Student: The target is a fibronectin type-III domain-containing protein from Clupeocephala: MPGVPGQPGKFKVSKVADTHIELTWEPAYTKEGIVNYELLYKPVKFGSLEKLTFGPRSSYTVEGLKANTEYSFSLAAISNKGIGAFTNELVQRTLQASMSQFDCVHLLYLQ

The starting nanobody, numbered sequentially along its chain, is: EVQLVESGGGLVQAGGSLRLSCVASGITISNREMAWYRQPPGNERDWVATIDGSETDYADSVKGRFTVSRDNAKNTLYLQMNSLEPEDTATYYCWDQKYNIWGQGTLVTVSS

Tutor: All structures and outcomes here are computed from predictions of the binding interface, not measured.

Student: What does the binder mutant N31G, E33F, N100F do to binding?

Tutor: It is predicted to weaken binding greatly. N31 and E33, in CDR1, have no steady target contact. N100, in CDR3, hydrogen-bonds to the target's E70 and R93 backbone and rests against Q92 and R93. Phenylalanine's ring cannot make those bonds, which may matter, but the mutant has no reliable placement to inspect.

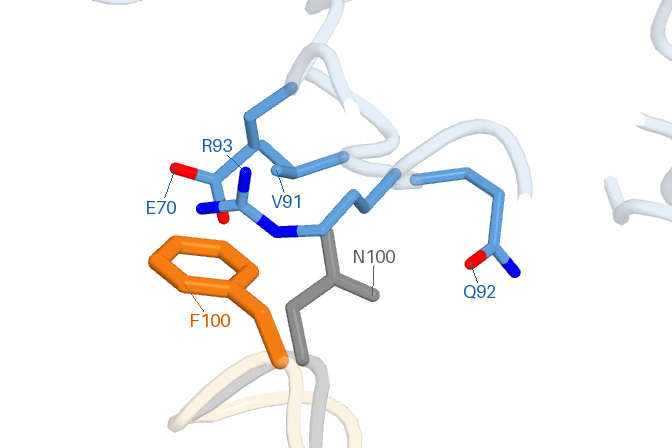
N100F overlaid on the earlier pose near target E70, V91, Q92 and R93, with the old side chain gray, the new orange and the target's residues blue. In every panel, a dashed line is a polar contact in that particular model; a bond that most other predictions lack is treated as absent in the text.

Student: Where does W95L with N100Y stand relative to the working design, still our starting sequence?

Tutor: Far behind, by prediction. The binder's W95, also in CDR3, lies against the target's Q92. Leucine offers less surface there, while tyrosine adds bulk at 100. Either could disturb the fit, and the docking is too uncertain to tell.

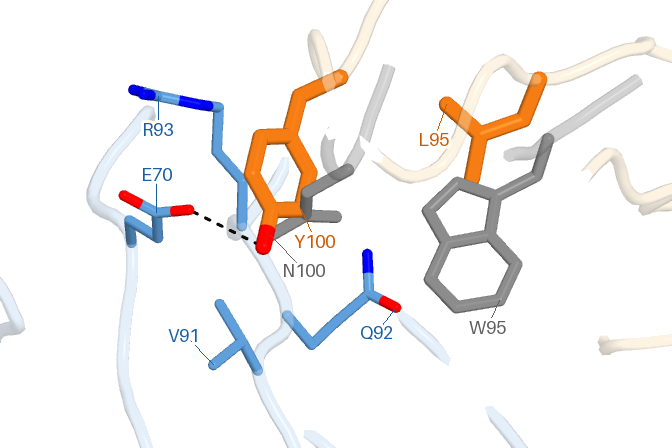
N100Y and W95L with target E70, V91, Q92 and R93.

Student: Are E33D, S54E and N100D together likely to make the binder stickier?

Tutor: No, likely much less sticky, with no dependable model of the complex. Neither E33 nor CDR2's S54 has a steady partner. Aspartate keeps N100's shape but would put a negative charge beside the target's E70, so repulsion is plausible.

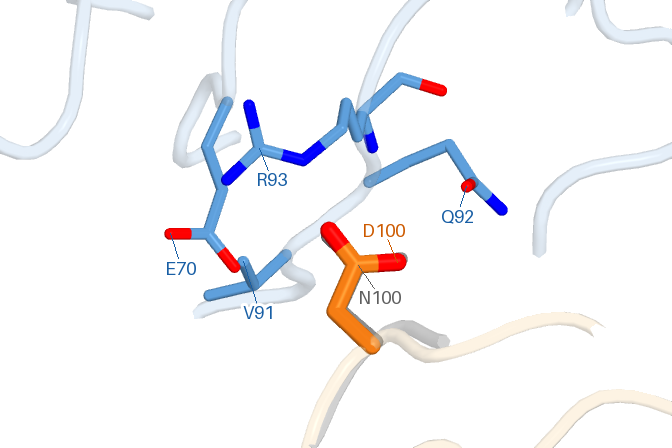
N100D overlaid on the earlier pose near target E70, V91, Q92 and R93.

Student: Does binding get worse or better with D57Y and N100F?

Tutor: Much worse, most likely. The binder's D57, in CDR2, forms a salt bridge with the target's K12. Tyrosine removes that charge while phenylalanine removes the polar group at 100, and the prediction finds no clear placement.

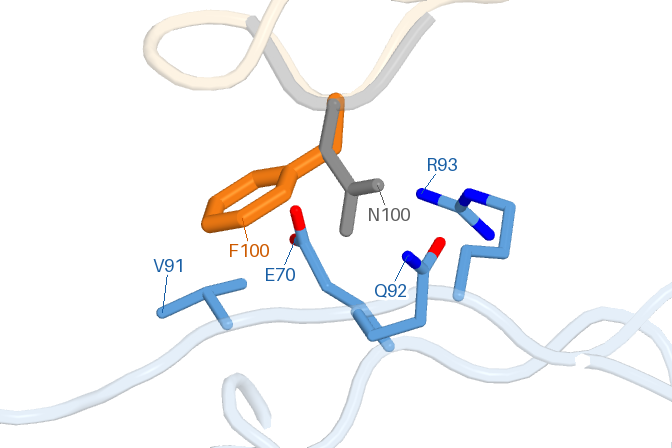
N100F overlaid on the earlier pose near target E70, V91, Q92 and R93.

Student: Tell me whether D57V with N100G gains or loses affinity.

Tutor: It loses a great deal of predicted affinity. Valine cannot pair with the target's K12, and glycine has no side chain to reach E70. Both losses may contribute, though the new contacts are unresolved.

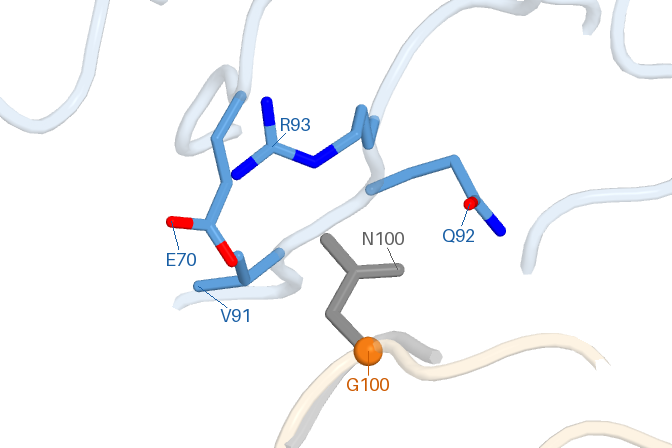
N100G overlaid on the earlier pose near target E70, V91, Q92 and R93.

Student: Should D57N with N100E be considered a downgrade?

Tutor: Yes, a large predicted downgrade, without a trustworthy docking. Both mutations look unfavorable electrostatically: asparagine neutralizes the partner of the target's K12, and glutamate brings a like charge toward E70.

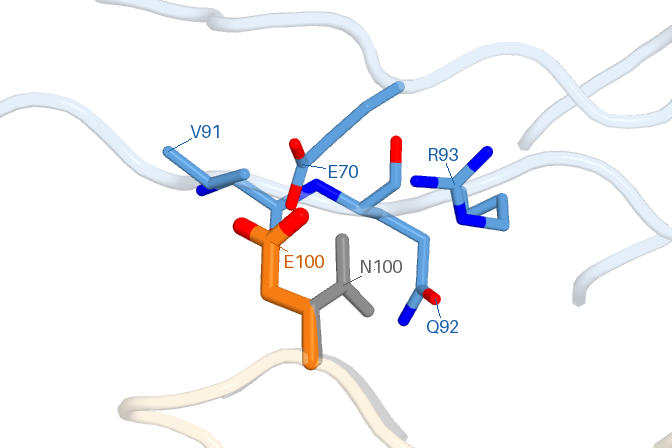
N100E overlaid on the earlier pose near target E70, V91, Q92 and R93.

Student: What do N31G and D57T do to binding?

Tutor: They weaken modelled binding sharply, leaving the placement uncertain even with N100 intact. Losing the salt bridge to the target's K12 is one suspect, but glycine could also loosen CDR1.

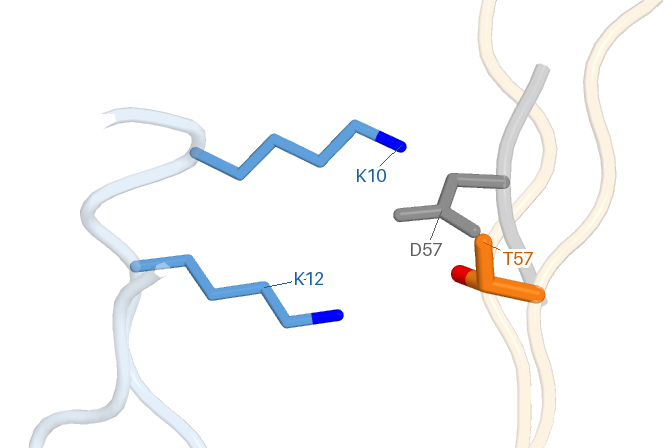
D57T with target K10 and K12.

Student: Where does D57Q, W95Y, N100Q stand against the working design?

Tutor: Ahead in the predictions, so it becomes the working design. Y95's hydroxyl can do what W95 did not, and it hydrogen-bonds to the target's Q92. The longer Q100 keeps the bonds to E70 and the R93 backbone while lying against E70, V91, Q92 and R93. The binder's Q97 also gains a bond to the V91 backbone.

Q57 only grazes the target's K12, so that salt bridge is dispensable here. The CDR3 gains probably outweigh its loss, though no mutation is tested alone.

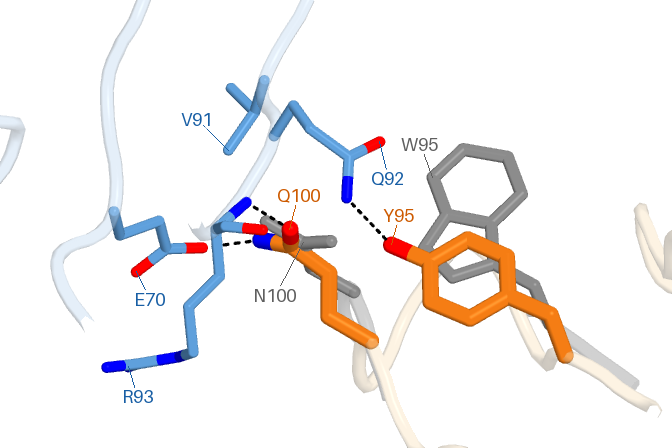
N100Q and W95Y with target E70, V91, Q92 and R93.

Student: Is Y99D with Q100F likely to be stickier?

Tutor: No, likely less sticky. CDR3 position 99 has no steady contact before or after. F100 touches the target's E70 and V91 but gives up glutamine's hydrogen bonds and its contact with Q92 and R93, perhaps because a rigid ring follows this surface poorly. The binder's Q97 gains a bond to Q92, apparently not enough to compensate.

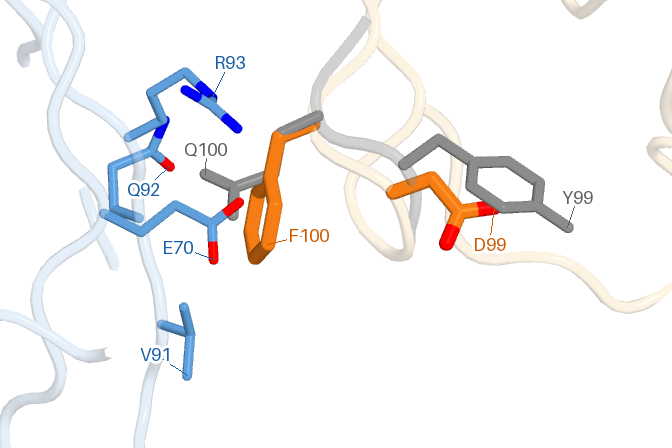
Q100F and Y99D with target E70, V91, Q92 and R93.

Student: Is binding worse or better with Y95F and Q97Y?

Tutor: Most likely far worse, and the binder's position becomes unclear. Phenylalanine lacks the hydroxyl for bonding to the target's Q92, and a stiff tyrosine may miss the V91 backbone that Q97 reaches.

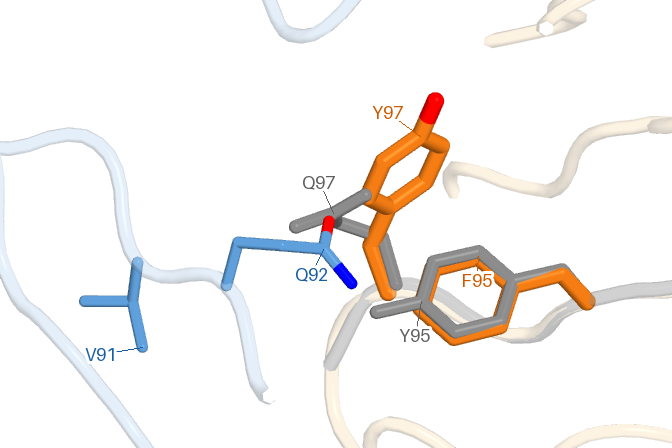
Q97Y and Y95F overlaid on the earlier pose near target V91 and Q92.

Student: Does Y95N with Q100R gain or lose affinity?

Tutor: It loses heavily in computed affinity, with no reliable docking. Asparagine may be too short to replace Y95's bond to the target's Q92. Arginine might seem suited to E70, but the target's positive R93 is also close.

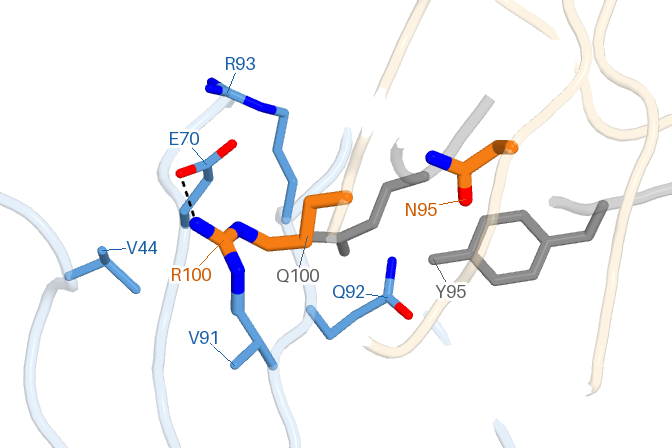
Q100R and Y95N with target V44, E70, V91, Q92 and R93.

Student: Is Y95S with Q100K a downgrade?

Tutor: Yes, a steep one by prediction, and its contacts cannot be read. Serine keeps a hydroxyl but lacks tyrosine's reach toward the target's Q92, while lysine again puts positive charge near R93.

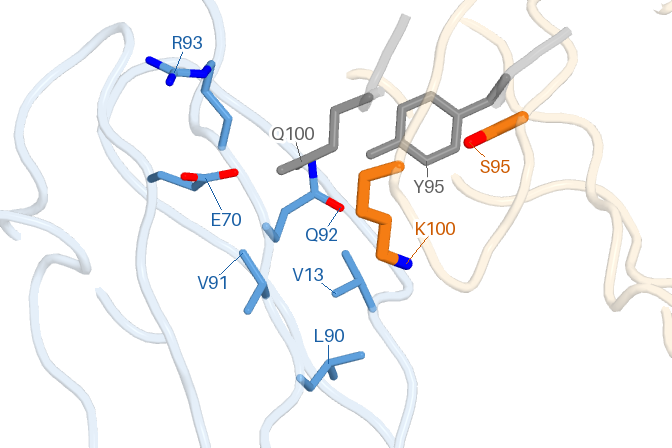
Q100K and Y95S with target V13, E70, L90, V91, Q92 and R93.

Student: What do S54G, Y95W and Q100N do to binding?

Tutor: They are expected to weaken it greatly, with no settled placement. S54 has no steady contact, and the other mutations restore the starting CDR3, now without D57. Perhaps that loop needs the salt bridge to the target's K12, although the glycine clouds the comparison.

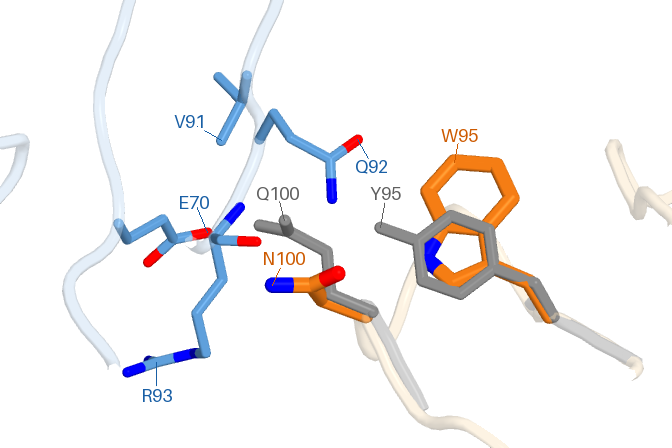
Q100N and Y95W overlaid on the earlier pose near target E70, V91, Q92 and R93.

Student: Where does Y95F with Q100L stand?

Tutor: Far behind the working design in the predictions. These nonpolar side chains cannot make the hydrogen bonds to the target's Q92, E70 and R93 backbone. Whether they offer anything in return is unclear, since the docking is unreliable.

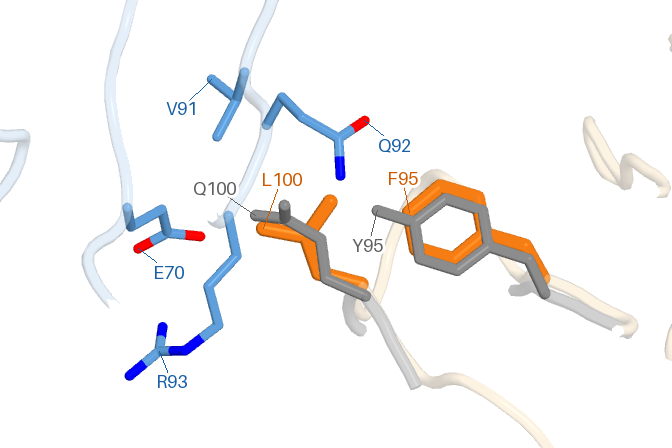
Q100L and Y95F with target E70, V91, Q92 and R93.

Student: Is Y95N with Q100S likely to be stickier?

Tutor: No, likely less sticky. N95 only brushes the target's Q92. S100 touches V91 and Q92 and bonds to Q92 and the R93 backbone, but no longer reaches E70.

The binder's Q97 loses its bond to the target's V91, and framework W102 loses contact with the target's L95. Framework Y37 trades contact with V16 for a bond to the V13 backbone, and Q57 meets K10. The shorter side chains seem to cover this surface less well.

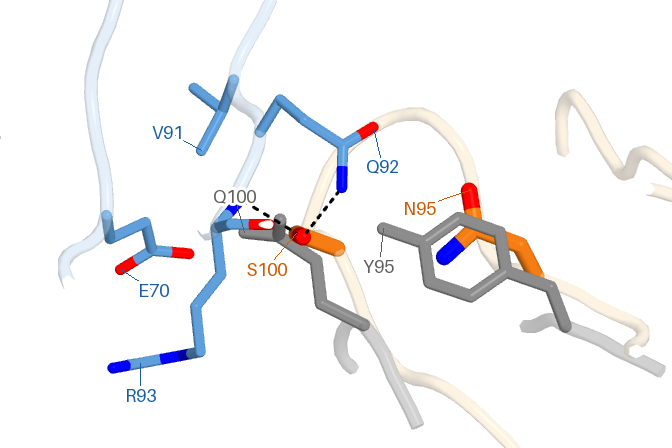
Q100S and Y95N with target E70, V91, Q92 and R93.

Student: Does binding get worse or better with Y95N and Q100L?

Tutor: Far worse, most likely, with no credible placement. Only position 100 differs from the previous mutant, so alongside N95, serine is better tolerated than leucine. Its ability to bond to the target's Q92 and R93 backbone may be why.

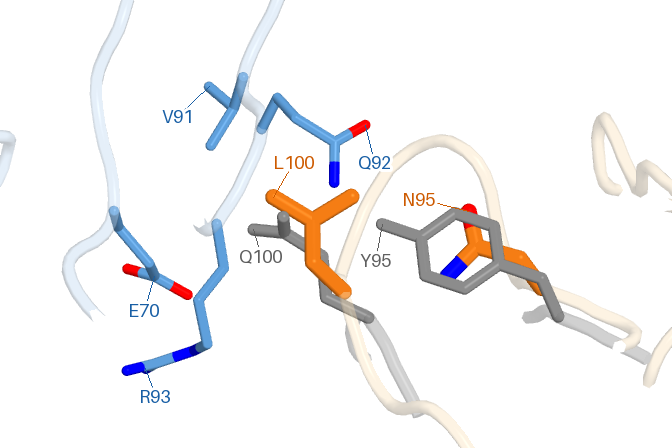
Q100L and Y95N with target E70, V91, Q92 and R93.

Student: Does Q57D with Q100M gain or lose affinity?

Tutor: It gains predicted affinity and becomes the working design. Where Q57 skimmed the target's K12, D57 forms salt bridges with both K10 and K12. M100 gives up glutamine's hydrogen bonds but still lies against E70, V91, Q92 and R93.

Those bonds are therefore not essential here, and a flexible, unbranched chain may be what suits this spot. Methionine could be helping, or merely tolerated while D57 supplies the gain.

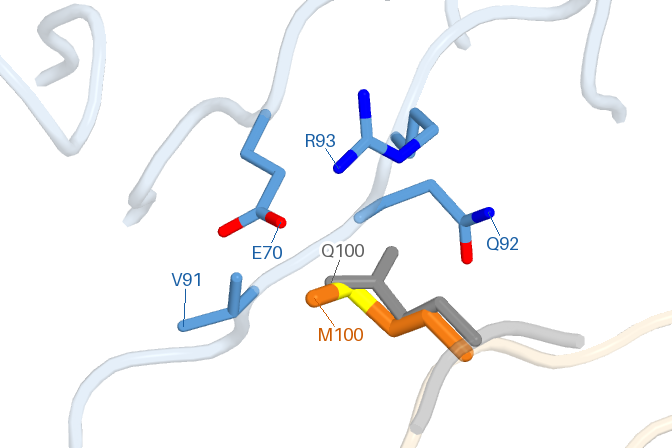
Q100M with target E70, V91, Q92 and R93.

Student: Should T28P with Q97R be considered a downgrade?

Tutor: No, a predicted upgrade, and both mutations are kept. Position 28, in CDR1, has no steady contact either way. R97 keeps the bond to the target's V91 backbone and adds one to Q92, plausibly through its longer reach and extra donors. The binder's Y37 exchanges contact with V16 for a bond to the V13 backbone. Arginine is the more direct explanation, but proline could help by stiffening its loop.

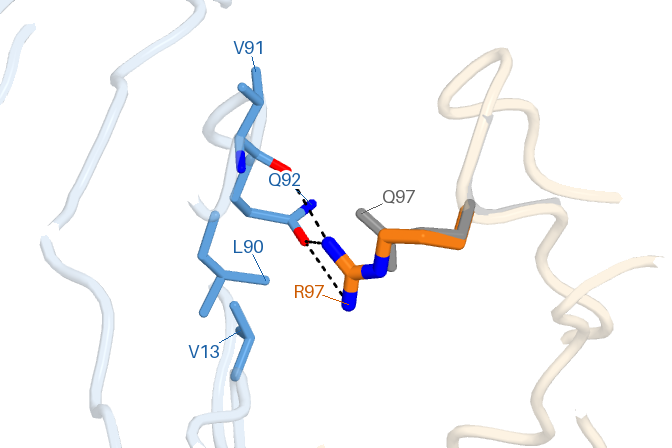
Q97R with target V13, L90, V91 and Q92.

Student: Which design is best overall?

Tutor: That one, carrying T28P, W95Y, Q97R and N100M. It is predicted to bind far better than the start, with a confidently modelled interface: EVQLVESGGGLVQAGGSLRLSCVASGIPISNREMAWYRQPPGNERDWVATIDGSETDYADSVKGRFTVSRDNAKNTLYLQMNSLEPEDTATYYCYDRKYMIWGQGTLVTVSS

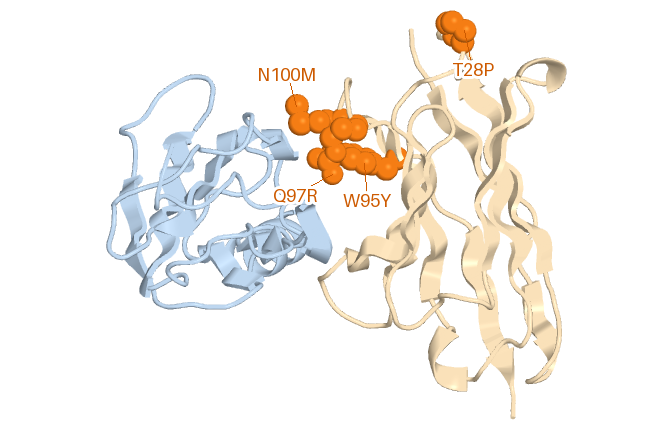
The whole final complex, with the target pale blue, the binder pale orange and side chains that differ from the start as orange spheres.

Student: What does this target want from a binder?

Tutor: The predictions favor holding two stretches of strand. Along the target's K12 to V16, the binder's framework does much of the work, though none of it was mutated. W47 and R45 pair backbone to backbone with S14 and V16, Y37 bonds to the V13 backbone, and E44 engages K15 and nearby H20. R45 and W102 rest against the target's L95. Beside the target's K10 and K12, an aspartate at binder position 57 appears well suited.

Along the target's V91 to R93, the predictions favor a CDR3 with tyrosine at 95 to bond to Q92, a long donor such as arginine at 97, and a flexible, uncharged methionine or glutamine at 100. They disfavor mutants that shorten 95 or remove its hydroxyl, and those with charged, aromatic, branched or very small side chains at 100. Because mutations always came in combination, these preferences remain inferences.